Nanobody design against the ribonuclease P protein

A methionine flanked by arginines on one helix marked the binding site on the target, the protein component of ribonuclease P from Alphaproteobacteria. All structures and binding outcomes here were predicted, and none was measured.

Target sequence: MTRRADFLAANRGLRAPMPGFVLLVRDRHDGDSMPRLGITVTKKIGGAVVRNRMKRRFRMLAAELLPTEGFEGADHVLIGRQGGIERDYQALRGELSRALRKIGGRRGKPSPEVSQPDPQR

Starting nanobody: DVQLVESGGGLVQAGGSLRLSCAASGFTSSKSVDYWGRQAPGKGREWVSGIDVRGGDTAYASSVKGRFTISRDNAKNTLYLQMNNLKPEDTALYYCARAEPDSWFLSYYWGQGTQVTVSS

Co-folded model of the target and the binder:
């Protein structure tokens, strides 16, 4: 089993879009309790300086929130959005906390393979 | 192979200071994020402060901002937390942690913790 396959499987997990990013979460069901983080920031976001800054900010946010608000045994993926460029750090922090709470309320519910969560509903 | 060992805890009077150290080994990336967390008796875990090892970016919980300072000595692979103006509510088991890149994911590791007790 490769790390890329785990990353792609997380993209099919529960989804919580926020102005600065999209959070994806998928339980691994592999007996390993370690939470994991993936970060995707595409070239649509900007040049290398902009993308690297966004990745650094996402790593700090995740380091802060996942150990206490994240999910044991799950892969968490943050996908950068243009609204996250230069977005206030405290706003991003509040949004990640909110995204994690939304996902937590939905864990354990059946999820059709083609359905994705809608944070507005 | 990441190993995290905290030291520097103890008993201190309110208003006092302590400096915690975290010796880390097994670093494989300049993209790691180190942080301090704490857990008071009967309460959940609380994030205290973090530092991006590469750029020196720092962040603090509002409850400790202005009183605590996080730092790293990259040559010694050691994380520090300078705690000033300590209050009884700072009493907790303090642990250091590392978010370490692993191919496509950032994996988390924790130390065992060091006890800080602040008497009034």
């Amino acid at each position: 089993m490769t790390r890329r396959a785990d990353f792609l499987a997380a993209n099919r997990g529960l989804r919580a879009p926020m102005p600065g990013f999209v959070l994806l979460v998928r339980d691994r069901h592999d007996g390993d309790s370690m939470p994991r983080l993936g970060i995707t920031v595409t070239k649509k976001i900007g040049g290398a300086v902009v993308r690297n800054r966004m990745k650094r900010r996402f790593r700090m946010l995740a380091a802060e929130l996942l150990p206490t608000e994240g999910f044991e045994g799950a892969d968490h993926v943050l996908i950068g959005r243009q609204g996250g460029i230069e977005r206030d750090y405290q706003a991003l922090r509040g949004e990640l906390s909110r995204a994690l709470r939304k996902i937590g309320g939905r864990r354990g519910k059946p999820s059709p393979e083609v359905s994705q969560p809608d944070p507005q509903r | 192979d990441v190993q995290l060992v905290e030291s520097g805890g103890g008993l201190v009077q309110a208003g006092g200071s302590l400096r915690l150290s975290c010796a880390a080994s097994g670093f494989t990336s300049s993209k790691s994020v180190d942080y301090w967390g704490r857990q008071a008796p009967g309460k959940g875990r609380e994030w205290v402060s973090g530092i991006d090892v590469r750029g020196g970016d720092t962040a603090y919980a509002s409850s400790v901002k202005g009183r605590f300072t996080i730092s790293r000595d990259n040559a010694k692979n050691t994380l520090y937390l300078q705690m000033n103006n300590l209050k009884p509510e700072d009493t907790a088991l303090y642990y250091c942690a590392r978010a370490e890149p692993d191919s496509w994911f950032l994996s988390y590791y924790w130390g065992q913790g060091t006890q800080v007790t602040v008497s009034s």

Residues were numbered sequentially along each chain, without an antibody numbering scheme. Each round mutated the baseline, the best binder up to that point, and was compared with it.

Round 1, p.Asp52Phe + p.Asp102Ser + p.Phe105Asn + p.Ser107Asn, was expected to reduce affinity. In CDR3, Phe105 had lain against target Asp6, Phe7, Arg36, Leu37 and Asp75, whereas asparagine only grazed Arg36. Ser102 gave up a salt bridge to target Arg3, and the binder shifted. These losses probably outweighed the new packing of Phe52 on target Arg56 and Met60.

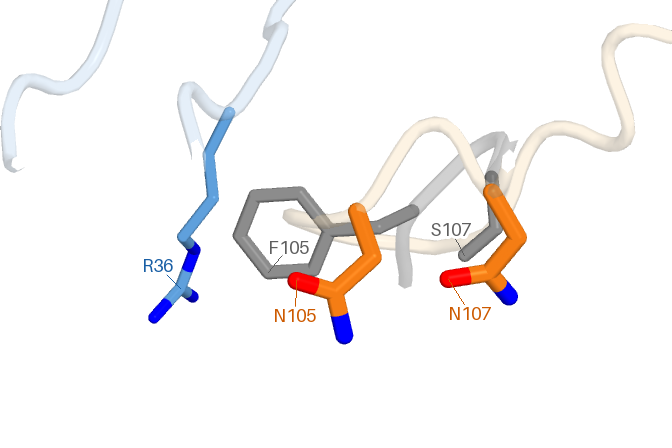
The mutations p.Phe105Asn + p.Ser107Asn near target Arg36, with the old binder laid onto the new pose, old side chains gray, new ones orange and target residues blue. Each close-up shows one of several predicted models, with close polar atoms joined by dashes; the text goes by what most predictions agree on, which may be fewer bonds.

In round 2, p.Val33Thr + p.Tyr35Val + p.Thr58Arg + p.Tyr108Arg was expected to reduce affinity greatly. No reliable binding pose emerged. Binder Val33, Tyr35 and Tyr108 had all covered target Ala63, and both tyrosines had reached Pro67. Smaller or more polar replacements may have suited that nonpolar patch poorly.

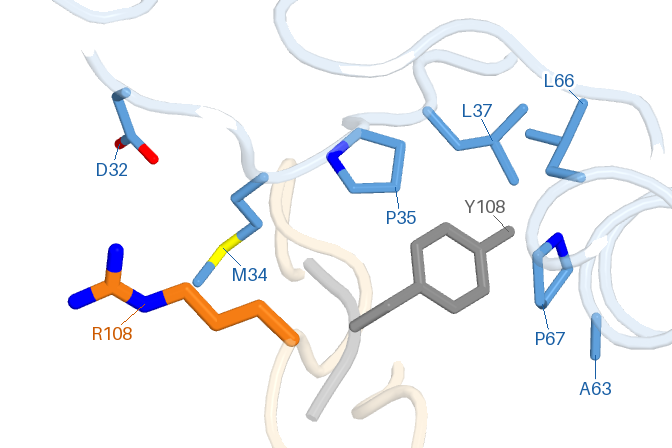
The p.Tyr108Arg site, laid onto the earlier pose, with target Pro35, Leu37, Ala63, Leu66 and Pro67.

Round 3 introduced p.Val33Glu + p.Gly50Tyr + p.Ala59Ile + p.Tyr108Leu and left expected affinity about the same. In a shifted pose, Glu33 formed a salt bridge with target Arg59, Ile59 met target Met60, and Leu108 met target Leu66. However, the Tyr108 contacts disappeared, as did the salt bridge from binder Asp57 to target Arg56. Gains and losses apparently cancelled, and the starting design remained the baseline.

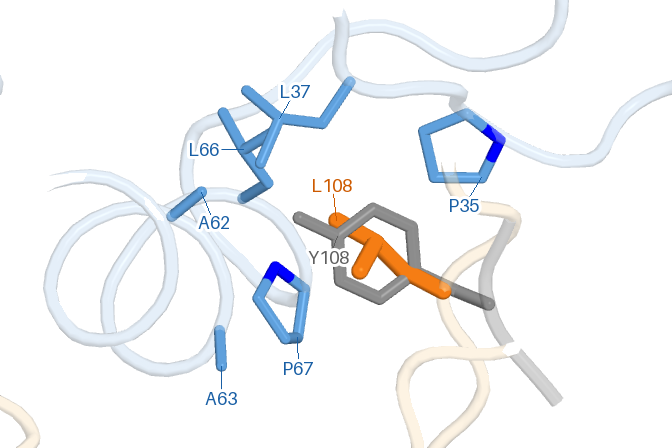
The p.Tyr108Leu site among target Pro35, Ala62, Ala63, Leu66 and Pro67.

The pair in round 4, p.Asp52His + p.Tyr108Trp, was expected to enhance affinity. Where Asp52 in CDR2 had hardly reached target Arg56 and Met60, histidine packed against both and hydrogen-bonded to the Arg56 backbone. Trp108 lost the tyrosine's hydrogen bond to target Ala62 but spread beyond Ala63 and Pro67 to Pro35, Leu37 and Leu66, a nonpolar surface suited to a broad ring. Either mutation could have supplied the gain, and both entered the baseline.

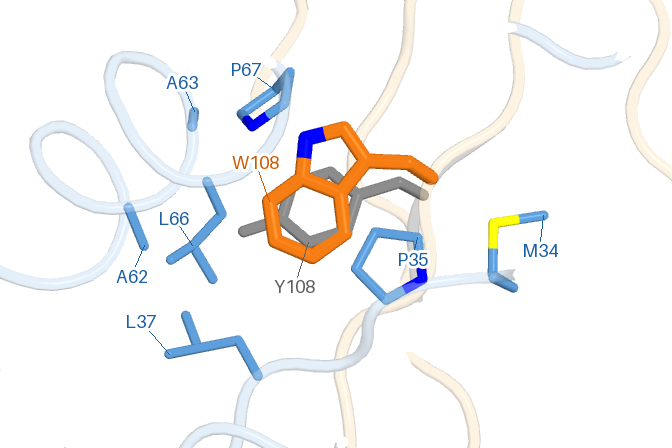
The p.Tyr108Trp site with target Pro35, Leu37, Ala63, Leu66 and Pro67.

Round 5 tested p.Pro101Phe alone, with little change in expected affinity. The CDR3 proline had made no lasting contact, while phenylalanine reached target Leu37 and Arg59. The binder moved, though, and its Phe105 came off target Leu37 and Gly38, perhaps offsetting the gain. The baseline stood.

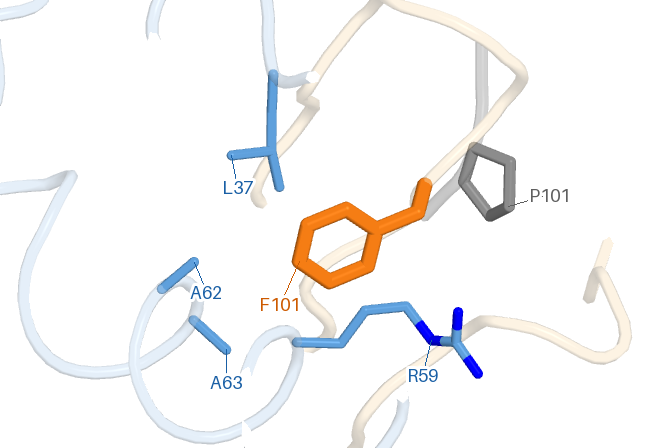
The p.Pro101Phe site beside target Leu37 and Arg59, with the old binder laid onto the new pose.

In round 6, p.Lys31Ile + p.Val33Ile + p.Pro101Phe + p.Phe105Asp was expected to enhance affinity. Ile31 in CDR1 kept the lysine's packing on target Arg59 without its positive charge, plausibly relieving repulsion. Ile33 covered the same residues as valine, and Phe101 again reached target Leu37 and Arg59. Asp105 surrendered the phenylalanine's packing, but the binder gained contacts elsewhere with target Ala63, Tyr89 and Gln90. All four mutations were carried forward, their separate contributions unresolved.

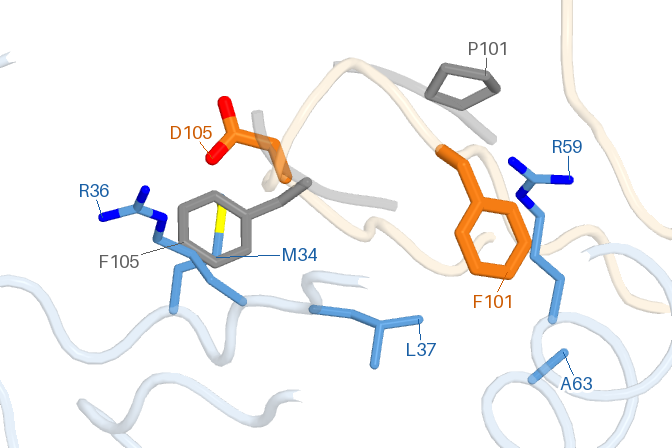
The p.Pro101Phe + p.Phe105Asp sites near target Arg36, Leu37 and Arg59, with the old binder laid onto the new pose.

For p.Phe101Ile + p.Trp108Ala in round 7, a large reduction in affinity was expected. Ile101 held target Arg59 but lost Leu37. Ala108 retained only target Pro67, losing Pro35, Leu66 and a hydrogen bond that the tryptophan had by then made to the Ala63 backbone. Removing both rings probably left too much nonpolar surface uncovered.

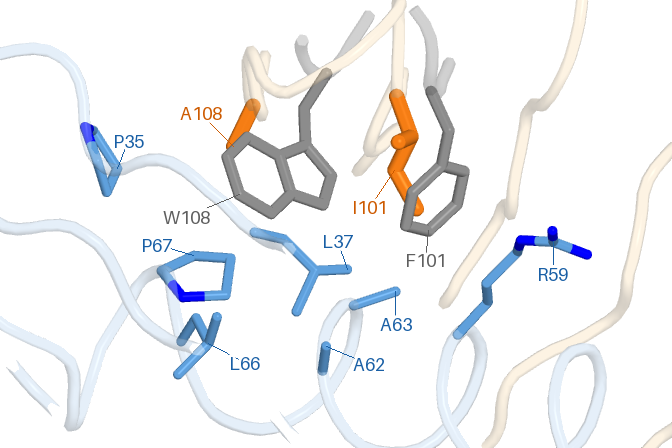
The p.Phe101Ile + p.Trp108Ala sites with target Pro35, Leu37, Arg59, Leu66 and Pro67.

On its own, p.His52Trp in round 8 was expected to reduce affinity sharply. Tryptophan touched target Arg56, Arg59 and Met60 but lacked histidine's hydrogen bond to the Arg56 backbone. Binder Ile31, Ile33 and Ala59 each lost a contact with that helix, suggesting that the larger ring displaced its neighbors.

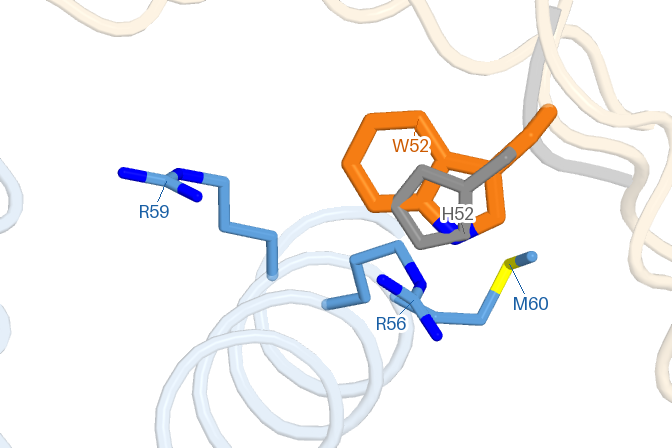
The p.His52Trp site against target Arg56, Arg59 and Met60.

Round 9, p.Ala59Leu, was expected to reduce affinity. Leucine touched target Met60 and Tyr89 just as alanine had, while the backbone of adjacent binder Tyr60 lost its hydrogen bond to target Gln90. The added bulk seemed to cost that bond without finding a new partner.

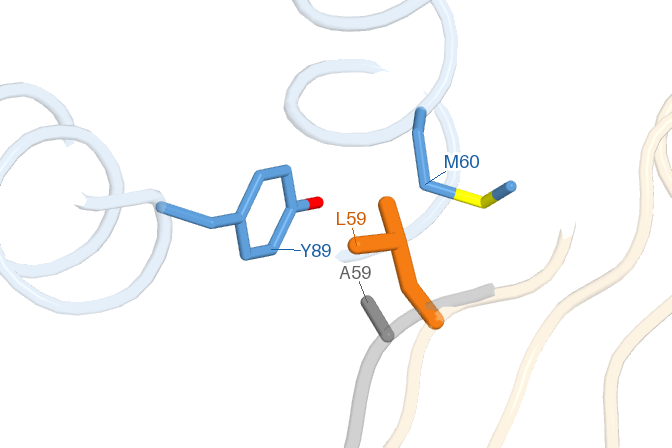
The p.Ala59Leu site beside target Met60 and Tyr89.

With p.His52Met + p.Trp104Glu, round 10 was expected to reduce affinity severely, and the binder could not be placed with confidence. In the baseline, Trp104 had nestled among target residues including Phe7, Arg36, Gly38, Asp75 and Val77, with a backbone-to-backbone hydrogen bond to Leu37. Glutamate would put a negative charge near target Asp6 and Asp75, and methionine could not replace the His52 hydrogen bond, so either may have been responsible.

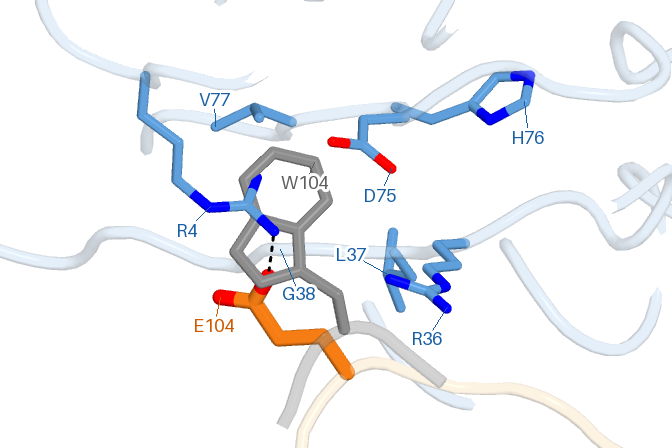
The p.Trp104Glu site with target Arg36, Leu37, Gly38, Asp75 and Val77.

Round 11 made the single mutation p.Gly50Arg, which was expected to reduce affinity greatly. Glycine had only brushed target Met60, and the variant had no dependable pose. Because tyrosine had been tolerated here in round 3, positive charge near an arginine-rich helix was a likelier cause than size alone.

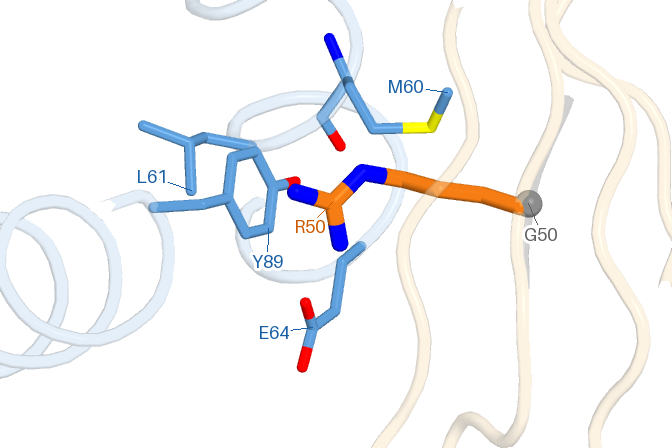
The p.Gly50Arg site, laid onto the earlier pose, near target Met60, Leu61, Glu64 and Tyr89.

In round 12, p.Ile31Val + p.Ile33Val + p.Phe101Ile + p.Asp105Ser was expected to reduce affinity. The valines kept their target partners, and position 105 had little contact to lose. Ile101 again fell short of target Leu37, while binder His52 lost its hydrogen bond and binder Ala59 left target Met60. The smaller side chains may together have loosened the fit.

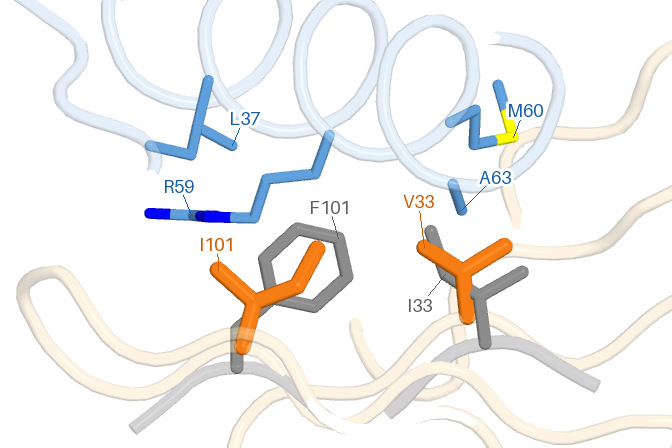
The p.Ile33Val + p.Phe101Ile sites with target Leu37, Arg59, Met60 and Ala63.

The mutation in round 13, p.Ser107Arg, was expected to enhance affinity. Its own contacts did not explain this, since serine and arginine both merely skimmed target Met34. The effect may have been indirect: in the binder framework, Arg45 gained a hydrogen bond to target Gln116, and Trp110 settled against target Pro117. Arg107 joined the baseline.

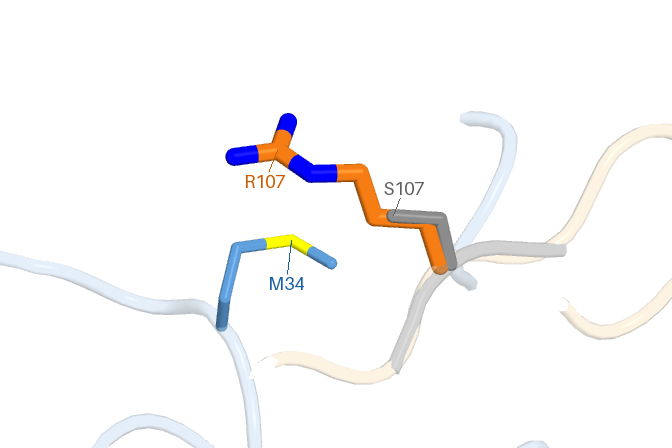
The p.Ser107Arg site near target Met34.

Round 14 combined p.Asp57Tyr + p.Trp108Ile, and reduced affinity was expected. Tyr57 traded the salt bridge with target Arg56 for a hydrogen bond to target Arg57 and packing there and on Met60. Ile108 kept only target Pro67, as alanine had, suggesting that nonpolar character could not replace tryptophan's breadth and hydrogen bond.

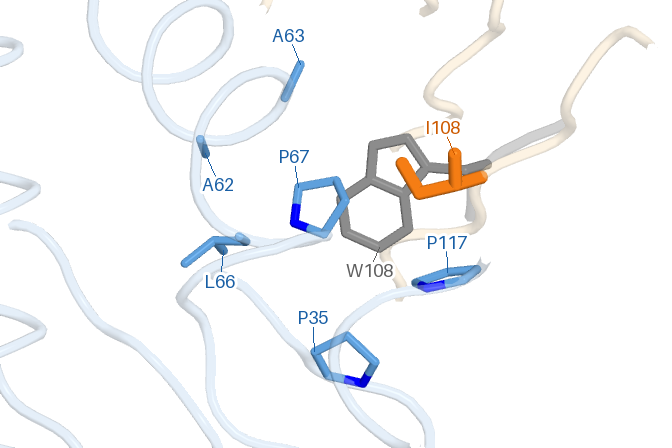
The p.Trp108Ile site with target Pro35, Ala63, Leu66, Pro67 and Pro117.

In round 15, p.Ile33Val + p.Gly50Arg was expected to reduce affinity drastically. No credible pose was found. Valine at 33 had contacted target Arg59, Met60 and Ala63 in earlier designs, whereas Arg50 alone had already abolished a confident pose, making it the probable cause.

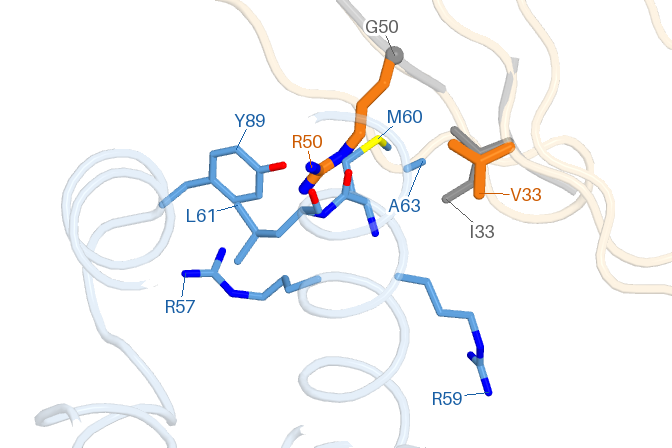
The p.Ile33Val + p.Gly50Arg sites, laid onto the earlier pose, with target Arg59, Met60, Ala63 and Tyr89.

Round 16, p.Tyr35Phe + p.Asp57Gly + p.Ala99Ser + p.Arg107Lys, brought a large expected reduction in affinity. Gly57 lost the salt bridge and packing with target Arg56, and Phe35 drew back from target Ala63. Ser99 stayed on that alanine and Lys107 rested on target Met34, but binder Trp104 slipped off target Phe7 and Val77. No single mutation could be assigned these scattered losses.

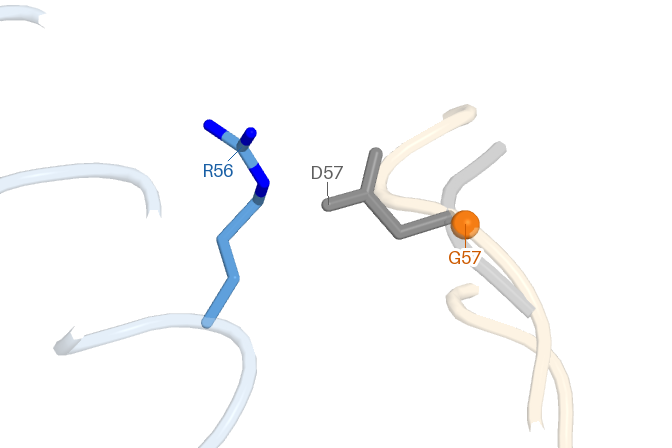
The p.Asp57Gly site beside target Arg56.

In round 17, p.Ile33His + p.Ile51Tyr + p.Asp57Ala + p.Trp104Gln was expected to reduce affinity greatly, and the pose was uncertain. Binder Ile51 had scarcely met the target, so the likelier causes were the loss of Ile33 on the helix, the Asp57 salt bridge and the extensive Trp104 packing.

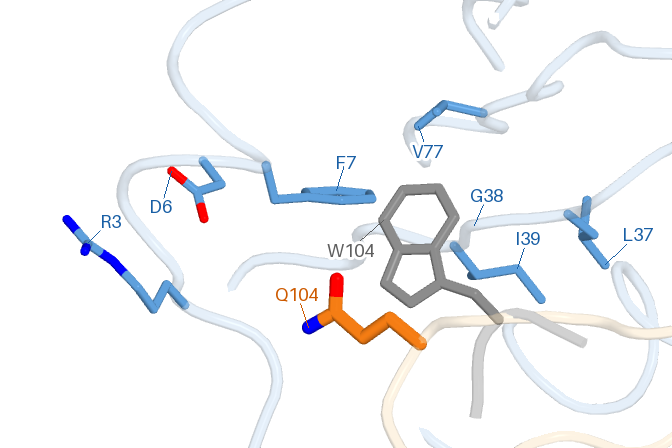
The p.Trp104Gln site with target Asp6, Phe7, Leu37, Gly38 and Val77.

The best design overall came from round 13 and carried p.Lys31Ile + p.Val33Ile + p.Asp52His + p.Pro101Phe + p.Phe105Asp + p.Ser107Arg + p.Tyr108Trp. Its interface was confidently modelled, and its expected affinity was far above that of the start.

Final nanobody: DVQLVESGGGLVQAGGSLRLSCAASGFTSSISIDYWGRQAPGKGREWVSGIHVRGGDTAYASSVKGRFTISRDNAKNTLYLQMNNLKPEDTALYYCARAEFDSWDLRWYWGQGTQVTVSS

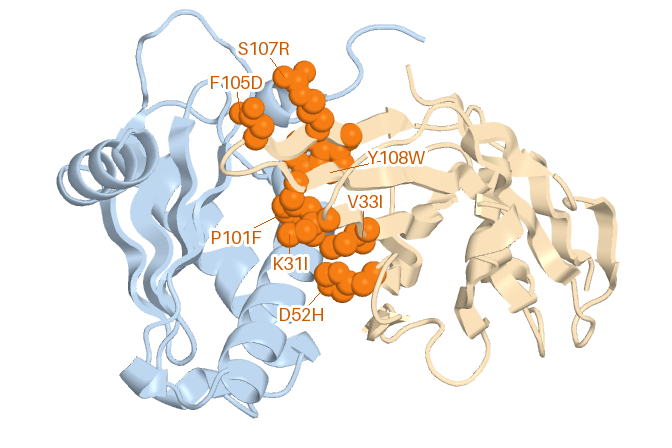
The whole final complex, with the target pale blue, the binder pale orange and side chains that differ from the start as orange spheres.

The predictions favored a binder with large aromatic side chains in CDR3: Trp104 between target Phe7 and the neighboring strands, and Trp108 across target Pro35, Leu66 and Pro67. Phe101 bridged target Leu37 and Arg59, although it brought no gain alone. Along the target helix, the preferred design placed nonpolar Ile31 and Ile33 against target Arg59, and met target Arg56 with a hydrogen bond from His52 and a salt bridge from Asp57. Arginine was favored at binder position 107 for unclear reasons, and position 105 could do without its ring in the round 6 combination.

The clearest things to avoid in the binder, each predicted from a single mutation, were arginine at 50, tryptophan at 52 and leucine at 59. Designs that removed Trp104, Trp108, Phe101 or Asp57 also had lower predicted affinity, though always alongside other mutations.